Student: How does a small helical protein grip a surface that mixes greasy side chains, exposed backbone groups and charges of both signs? Covering the greasy parts is favorable, but any polar group stripped of its water needs a new partner. That is the problem this site on a protein adenylyltransferase poses for a 94-residue minibinder.

The target sequence is: MTSAADIRKTLRKHKPLLRKKFKVRKIGIFGSYVRGEQSKKSDVDILVDFSEPIGWEIVDLKELLEDALGLKVDLVVARALKPRLAAGILKEVVYA

The starting binder is: GIEGSRREFDRLLAELRRIAAELIAAIQAGDDELKDRKQREFTASLKEIIAFVAKIPNPAFRRALHDEPGKIFADLRAQVINARLEQKRRRRRQ

Structure prediction before any mutation:
Amino acid sequence: MTSAADIRKTLRKHKPLLRKKFKVRKIGIFGSYVRGEQSKKSDVDILVDFSEPIGWEIVDLKELLEDALGLKVDLVVARALKPRLAAGILKEVVYA
Amino acid sequence: GIEGSRREFDRLLAELRRIAAELIAAIQAGDDELKDRKQREFTASLKEIIAFVAKIPNPAFRRALHDEPGKIFADLRAQVINARLEQKRRRRRQ
Repeated sequence: MTSAADIRKTLRKHKPLLRKKFKVRKIGIFGSYVRGEQSKKSDVDILVDFSEPIGWEIVDLKELLEDALGLKVDLVVARALKPRLAAGILKEVVYA
Repeated sequence: GIEGSRREFDRLLAELRRIAAELIAAIQAGDDELKDRKQREFTASLKEIIAFVAKIPNPAFRRALHDEPGKIFADLRAQVINARLEQKRRRRRQ
């Protein structure tokens, strides 16, 4: 079963492309994969922060991450989170 | 023309807004089958808008339709994500 460490390694491998093409400043994993509670059907919860606003390109980013990881991705933009949700996520996030 | 393209764009955006509202309602109701169907509709609607804008010949108009509605799209996506994360919190029995 895919581990959080495996996912971090894949994200780290892609960081140059993520920075250059998608303006990703920070990217991390949270949720079931970080807590070791994932099933084979679990989406990977990924927290992303951008150096500048991106628009429609986030659709392409999600697809790229799913292809690279071989898993469904729930892509979450840090700035979009309501404060209480953000606080909980930031306590557990593991950045690549 | 520009007027016709603006009208079609507005129609597509209204459809995206409607689908987003239906998706949020399905998430909040815990109706996973409807949620999955509406999520696919939302994604398809997004891709239709992106394709429409990409085909606009006038570069300044194309840029205008990319920038302003991009903010609307970001807002709708944020609403869907927050609803989904809140539902996940409820299911973990906090």

Tutor: All the structures here are predicted, and every effect on binding is computed from them rather than measured. The binder's second helix lies against target Trp56 and Glu63. Its third helix runs from Trp56 past the target strand holding Leu75 and Val76, reaching the region from Ala80 to Leu85 and the acidic Asp45 and Asp74. Each round is compared with the reference, meaning the best design so far.

Student: What does N82L do in the binder's third helix?

Tutor: It is expected to reduce affinity sharply. Binder Asn82 hydrogen-bonds to the backbone of target Ala80 and Lys82 and rests against target Lys82 and Leu85. Leucine is similar in size, but its side chain cannot make those bonds, which may leave backbone groups covered and unpaired. The variant cannot be placed reliably on the target, so its contacts are unknown.

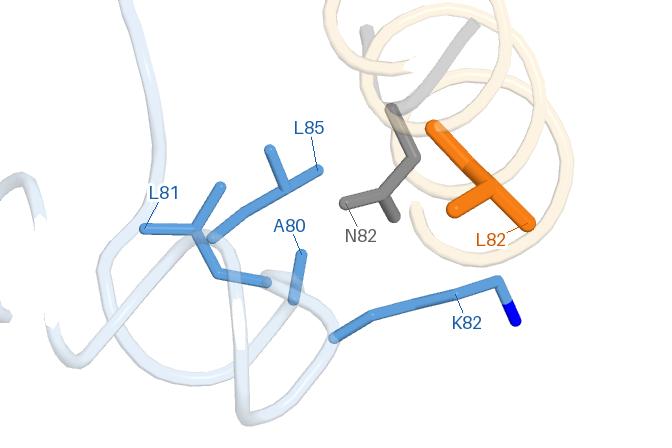
N82L laid onto the earlier design's pose, with the old side chain gray, the new one orange, and target Ala80, Leu81, Lys82 and Leu85 blue. The close-ups each come from a single predicted structure, whose polar contacts are dashed; only those that persist from model to model count as bonds in the text.

Student: And A78L, one turn earlier?

Tutor: The modelled interface deteriorates. Both side chains touch target Ala80, but with leucine, binder Asn82 loses its hydrogen bond to the backbone of target Lys82, and binder Phe73 leaves target Gly55. The extra bulk may nudge the helix out of place.

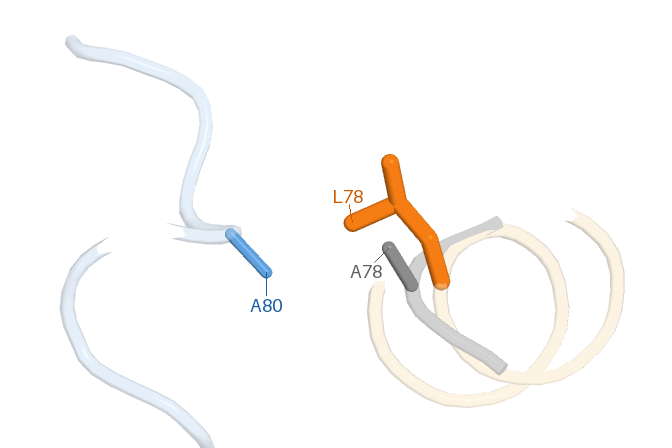
A78L beside target Ala80.

Student: How does R77H fare?

Tutor: It gives a better predicted binder and becomes the reference. Like the arginine, binder His77 lies against target Ile58 and hydrogen-bonds to the backbone of target Leu75. Binder Ile50 and Phe73 gain contact with target Val59 while giving up Trp56 and Gly55, respectively, and the salt bridge from binder Lys47 to target Glu63 opens. Perhaps a shorter, less flexible side chain does the same job at a lower cost in freedom of motion.

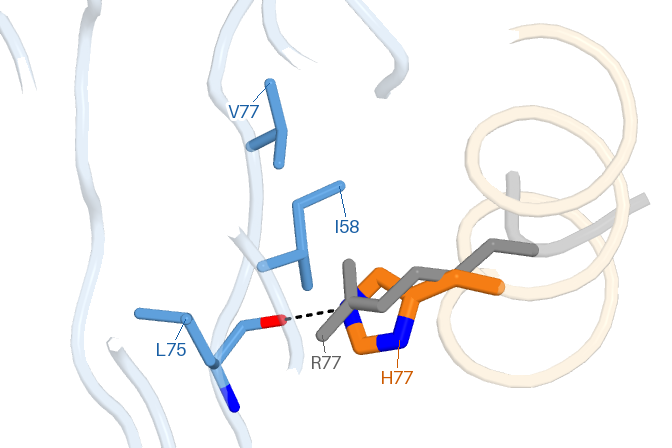
R77H with target Ile58, Leu75 and Val77.

Student: What about exchanging one positive residue for another with K88R?

Tutor: Predicted affinity is about the same, so lysine stays. Either side chain forms salt bridges with target Asp45 and Asp74, suggesting that this acidic pair accepts both shapes of positive group.

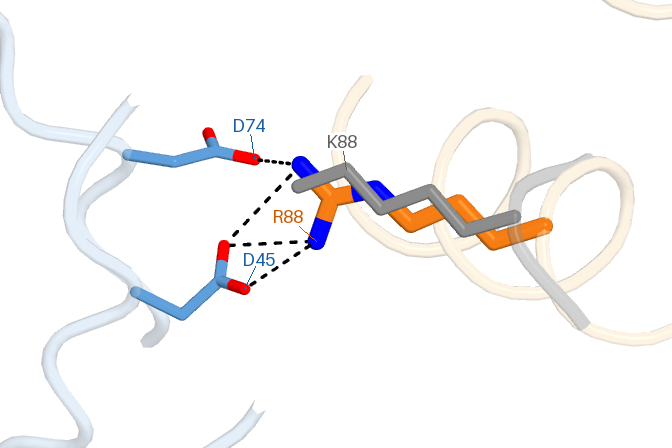
K88R with target Asp45 and Asp74.

Student: What happens with L85V?

Tutor: That variant is expected to be a weaker binder. Binder Leu85 nestles among target Phe30, Val76 and the target's own Leu85. Valine keeps the latter two and adds target Leu81 and Ile89, but no longer reaches Phe30, and binder His77 loses its backbone hydrogen bond. Shorter reach is a plausible cause, as is valine's poorer fit in a helix.

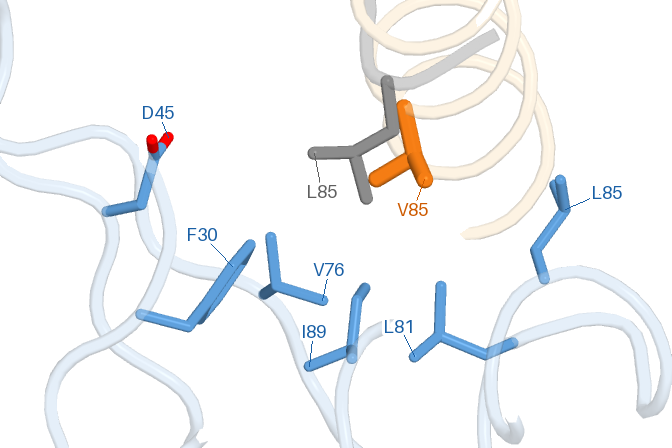
L85V among target Phe30, Val76, Leu81, Leu85 and Ile89.

Student: And F73E?

Tutor: The modelled interface deteriorates badly. The ring of binder Phe73 covers target Trp56, Ile58 and Val59, whereas glutamate touches only Trp56. The bond from binder His77 to target Leu75 disappears too. Placing a carboxylate against this hydrophobic patch probably costs both packing and hydration, and new contacts from the second helix do not compensate.

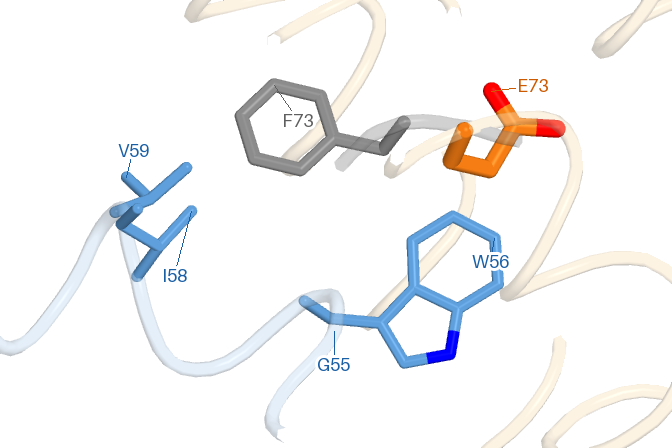
F73E with target Gly55, Trp56, Ile58 and Val59.

Student: What does P69G do, earlier in the third helix?

Tutor: It is expected to enhance affinity, and the reference becomes R77H/P69G. Both residues only graze target Trp56, so direct contact does not explain the gain. Binder Lys47 regains its salt bridge with target Glu63, and binder Ile50 moves from target Val59 back to Trp56. Proline constrains the backbone and lacks the amide hydrogen that a helix uses, so removing it may let the helices settle differently.

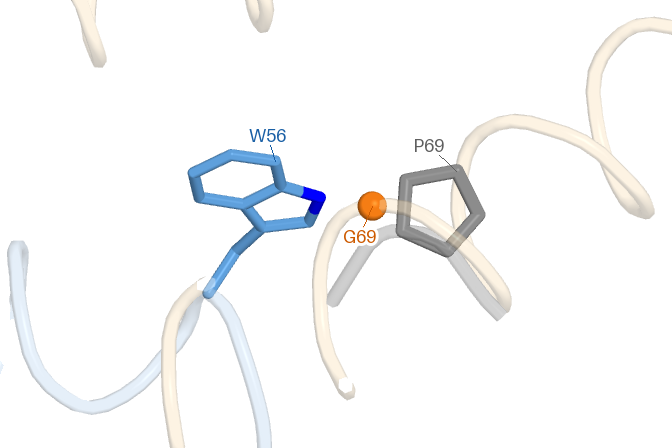
P69G near target Trp56.

Student: How does the round with E86W turn out?

Tutor: The modelled interface is neither better nor worse, and glutamate is retained. Binder Glu86 forms a salt bridge with target Arg84 and touches target Leu85. Tryptophan lies against both, while binder Arg89 moves away from target Arg84. Packing seems to replace charge pairing at roughly equal value.

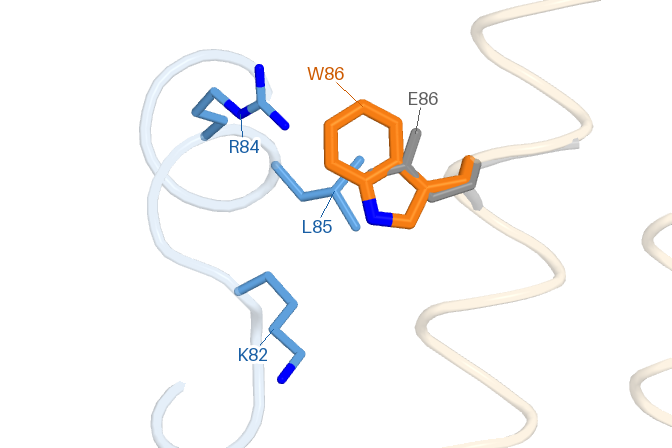
E86W with target Lys82, Arg84 and Leu85.

Student: What about A74L?

Tutor: It makes a poorer predicted binder. Binder Ala74 sits at the edge of contact with target Ile54, Gly55 and Ile58, and leucine presses against Gly55 and Ile58. The added contacts do not explain the loss, though the gap may be too narrow to hold leucine comfortably.

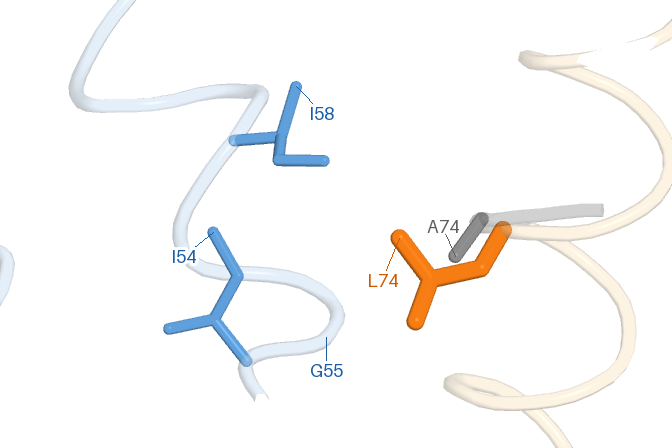
A74L with target Ile54, Gly55 and Ile58.

Student: And G70S?

Tutor: No real change in affinity is expected, so glycine stays. Binder Gly70 hardly meets target Gly55 and Trp56, whereas serine touches Gly55 and hydrogen-bonds to the Trp56 backbone. However, binder Phe73 loses target Val59 and binder His77 loses target Ile58, so gains and losses may cancel.

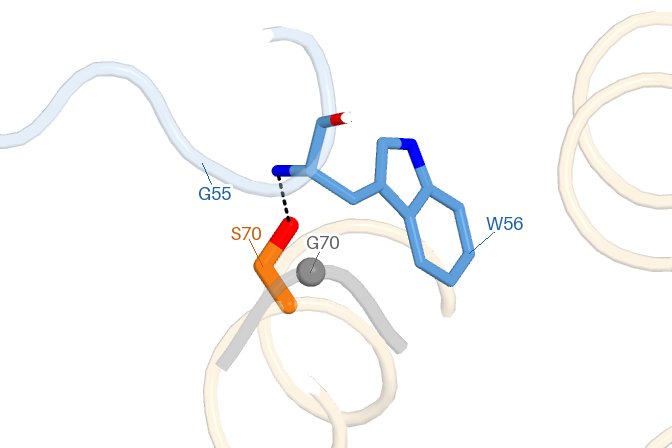
G70S beside target Gly55 and Trp56.

Student: I81L swaps one isomer for another. What follows?

Tutor: The mutation is expected to reduce affinity. Both side chains contact target Val76, but with leucine, binder His77 loses its hydrogen bond to the adjacent target Leu75, and binder Leu46 leaves target Val59. The position of the branch may determine how the helix sits on this strand.

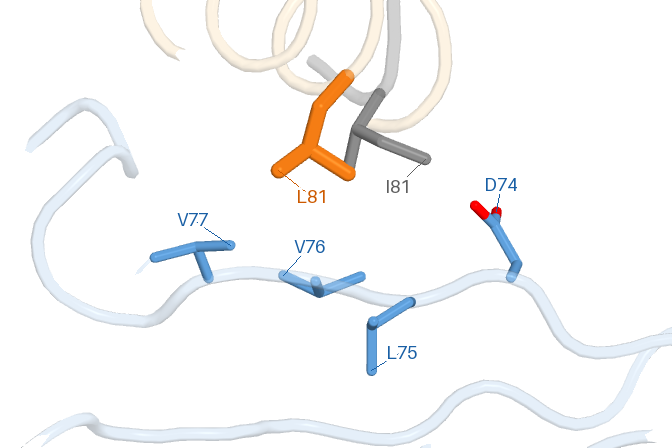
I81L against target Asp74, Leu75, Val76 and Val77.

Student: Back at binder position 82, what does N82W do?

Tutor: The modelled interface deteriorates. Tryptophan keeps a hydrogen bond to the backbone of target Ala80 and lies against target Ala80, Lys82 and Leu85, but asparagine's bond to the Lys82 backbone is gone. Retaining some polar bonding may be why the predicted loss is smaller than with leucine.

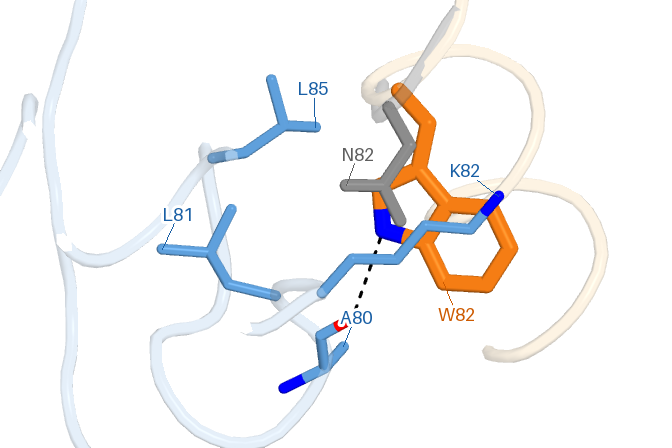
N82W with target Ala80, Leu81, Lys82 and Leu85.

Student: What about I27V, in the binder's first helix?

Tutor: Predicted binding stays about level, and the reference is unchanged. Neither residue makes lasting contact with the target. Elsewhere, binder Arg84 gains salt bridges to target Asp43 and Asp74, while binder Glu86 loses its bridge to the target's Arg84, with no apparent net benefit.

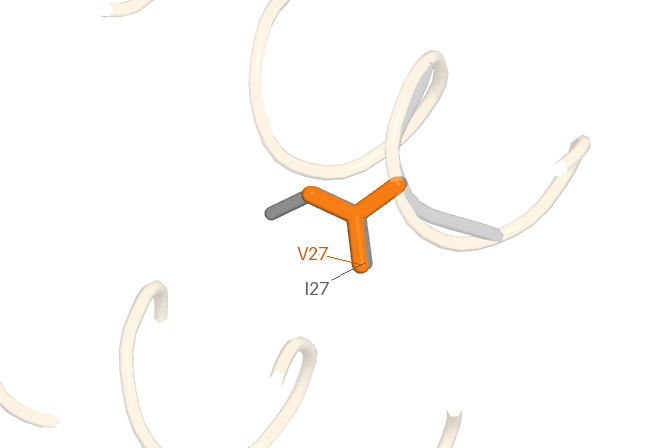
I27V, with no target residue close enough to be drawn.

Student: R89D reverses a charge. How does it fare?

Tutor: It is expected to bind about as well as the reference, and is not carried forward. Binder Arg89 touches target Arg84, bringing like charges together. Aspartate removes that pairing but finds no steady partner, while binder Glu86 gains a salt bridge to target Lys82. Relief from repulsion may be offset by lost packing.

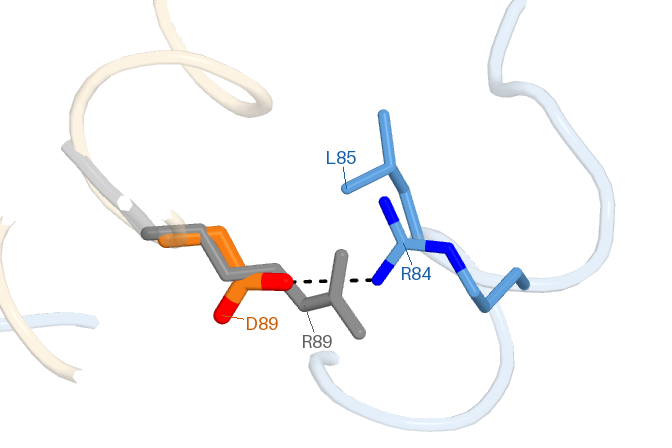
R89D near target Arg84 and Leu85.

Student: And N82E?

Tutor: The modelled interface holds roughly steady, so asparagine remains. Glutamate gives up the hydrogen bonds to the backbone of target Ala80 and Lys82, but forms a salt bridge with the Lys82 side chain. This suggests that a charge pair can stand in for those bonds, an option neither leucine nor tryptophan has.

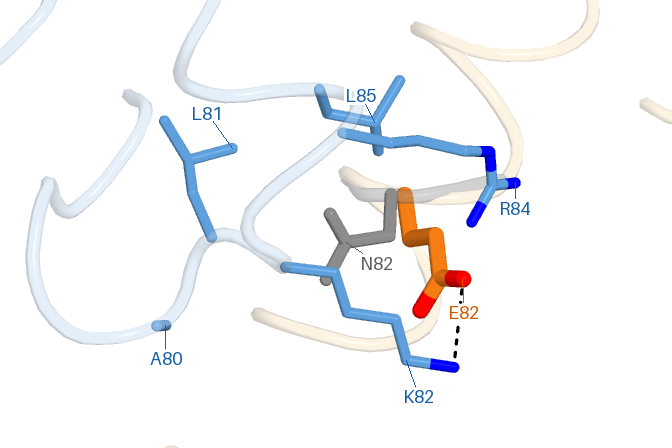
N82E with target Ala80, Leu81, Lys82, Arg84 and Leu85.

Student: What does R89E give?

Tutor: Expected affinity is essentially unchanged, and arginine stays. Glutamate, longer than aspartate, turns the like-charge contact with target Arg84 into a salt bridge, and binder Glu86 again pairs with target Lys82. Since three different residues perform alike here, water may be screening these charges.

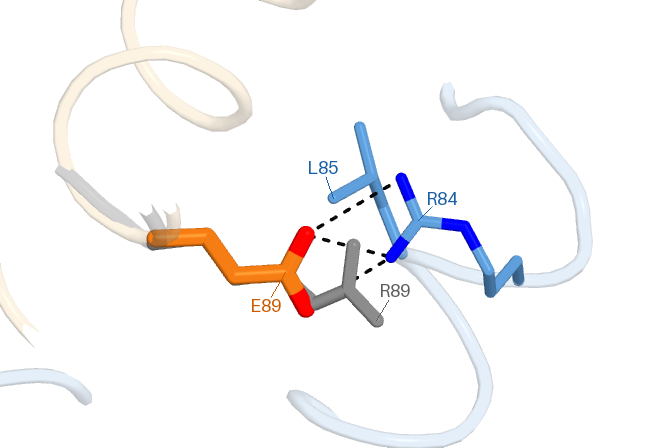
R89E near target Arg84 and Leu85.

Student: How about L46A, in the second helix?

Tutor: The modelled interface improves, and this mutation joins the reference. Binder Leu46 touches target Val59, whereas alanine touches target Trp56. Binder Lys47 now rests on Val59, and binder Arg84 gains a salt bridge with target Asp74. The smaller side chain may let the second helix fit more comfortably against the hydrophobic patch.

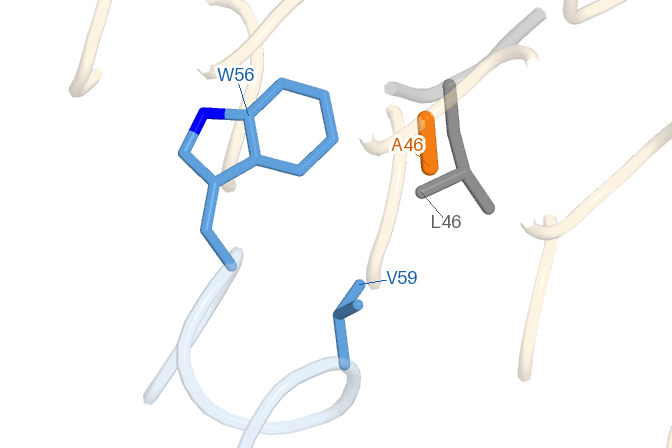
L46A with target Trp56 and Val59.

Student: And L85Q?

Tutor: It is a comparable predicted binder, so leucine is kept. Glutamine preserves the contacts with target Phe30, Val76 and Leu85, adds Ile89, and hydrogen-bonds to target Asp45 and Asp74. The salt bridges from binder Arg84 to target Asp74 and from binder Glu86 to target Arg84 are lost. Set beside valine, this suggests that reaching Phe30 matters more than being wholly hydrophobic.

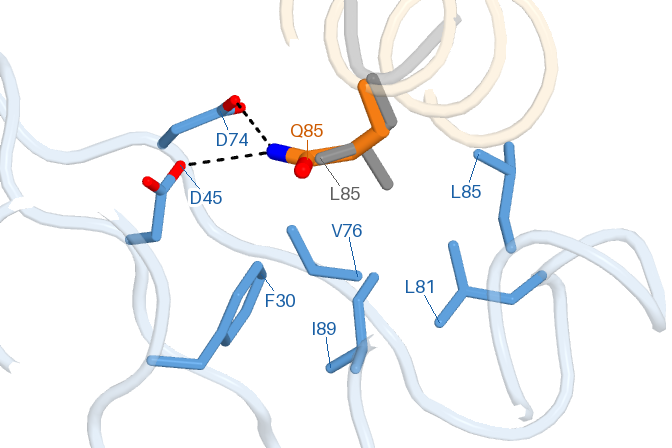
L85Q among target Phe30, Asp45, Asp74, Val76, Leu85 and Ile89.

Student: Which design ranks highest overall?

Tutor: The one carrying L46A/P69G/R77H, which is expected to be a much stronger binder than the start and has a confidently predicted interface.

Its sequence is: GIEGSRREFDRLLAELRRIAAELIAAIQAGDDELKDRKQREFTASAKEIIAFVAKIPNPAFRRALHDEGGKIFADLHAQVINARLEQKRRRRRQ

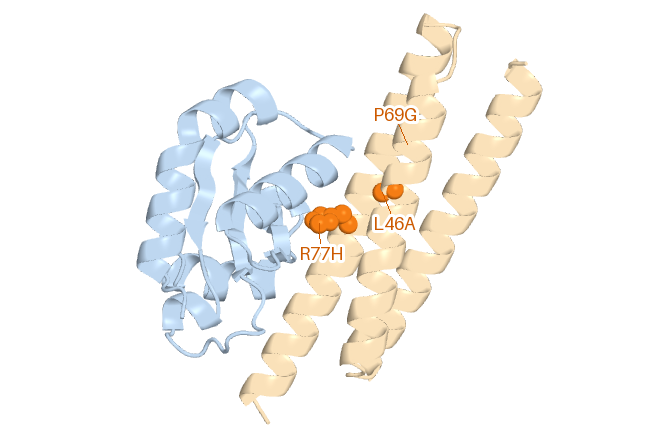
The whole final complex, with the target pale blue, the binder pale orange and the side chains of L46A/P69G/R77H as orange spheres.

Student: So what does this target want from a binder?

Tutor: The predictions favor hydrophobic cover for target Trp56, Ile58 and Val59, supplied by binder Phe73, with Ile49, Ile50 and a small Ala46 around the tryptophan. Along the target strand they favor binder His77, bonded to the Leu75 backbone, and Ile81 against Val76. Several poorer variants lose that hydrogen bond, though always alongside other changes.

Binder position 82 does best with a polar side chain, either asparagine for the target backbone or glutamate for target Lys82. Position 85 suits leucine or glutamine, both long enough to reach target Phe30. Lysine or arginine at 88 pairs with the target's aspartates, and glycine is preferred to proline at 69. Binder positions 27, 70, 86 and 89 tolerate the mutations tried.

The predictions disfavor a negative charge at binder position 73, leucine in place of alanine at 74 or 78, leucine at 81, leucine or tryptophan at 82, and valine at 85. An added contact or salt bridge is not enough by itself to improve the modelled interface, so judge each side chain also by what it does to the contacts around it.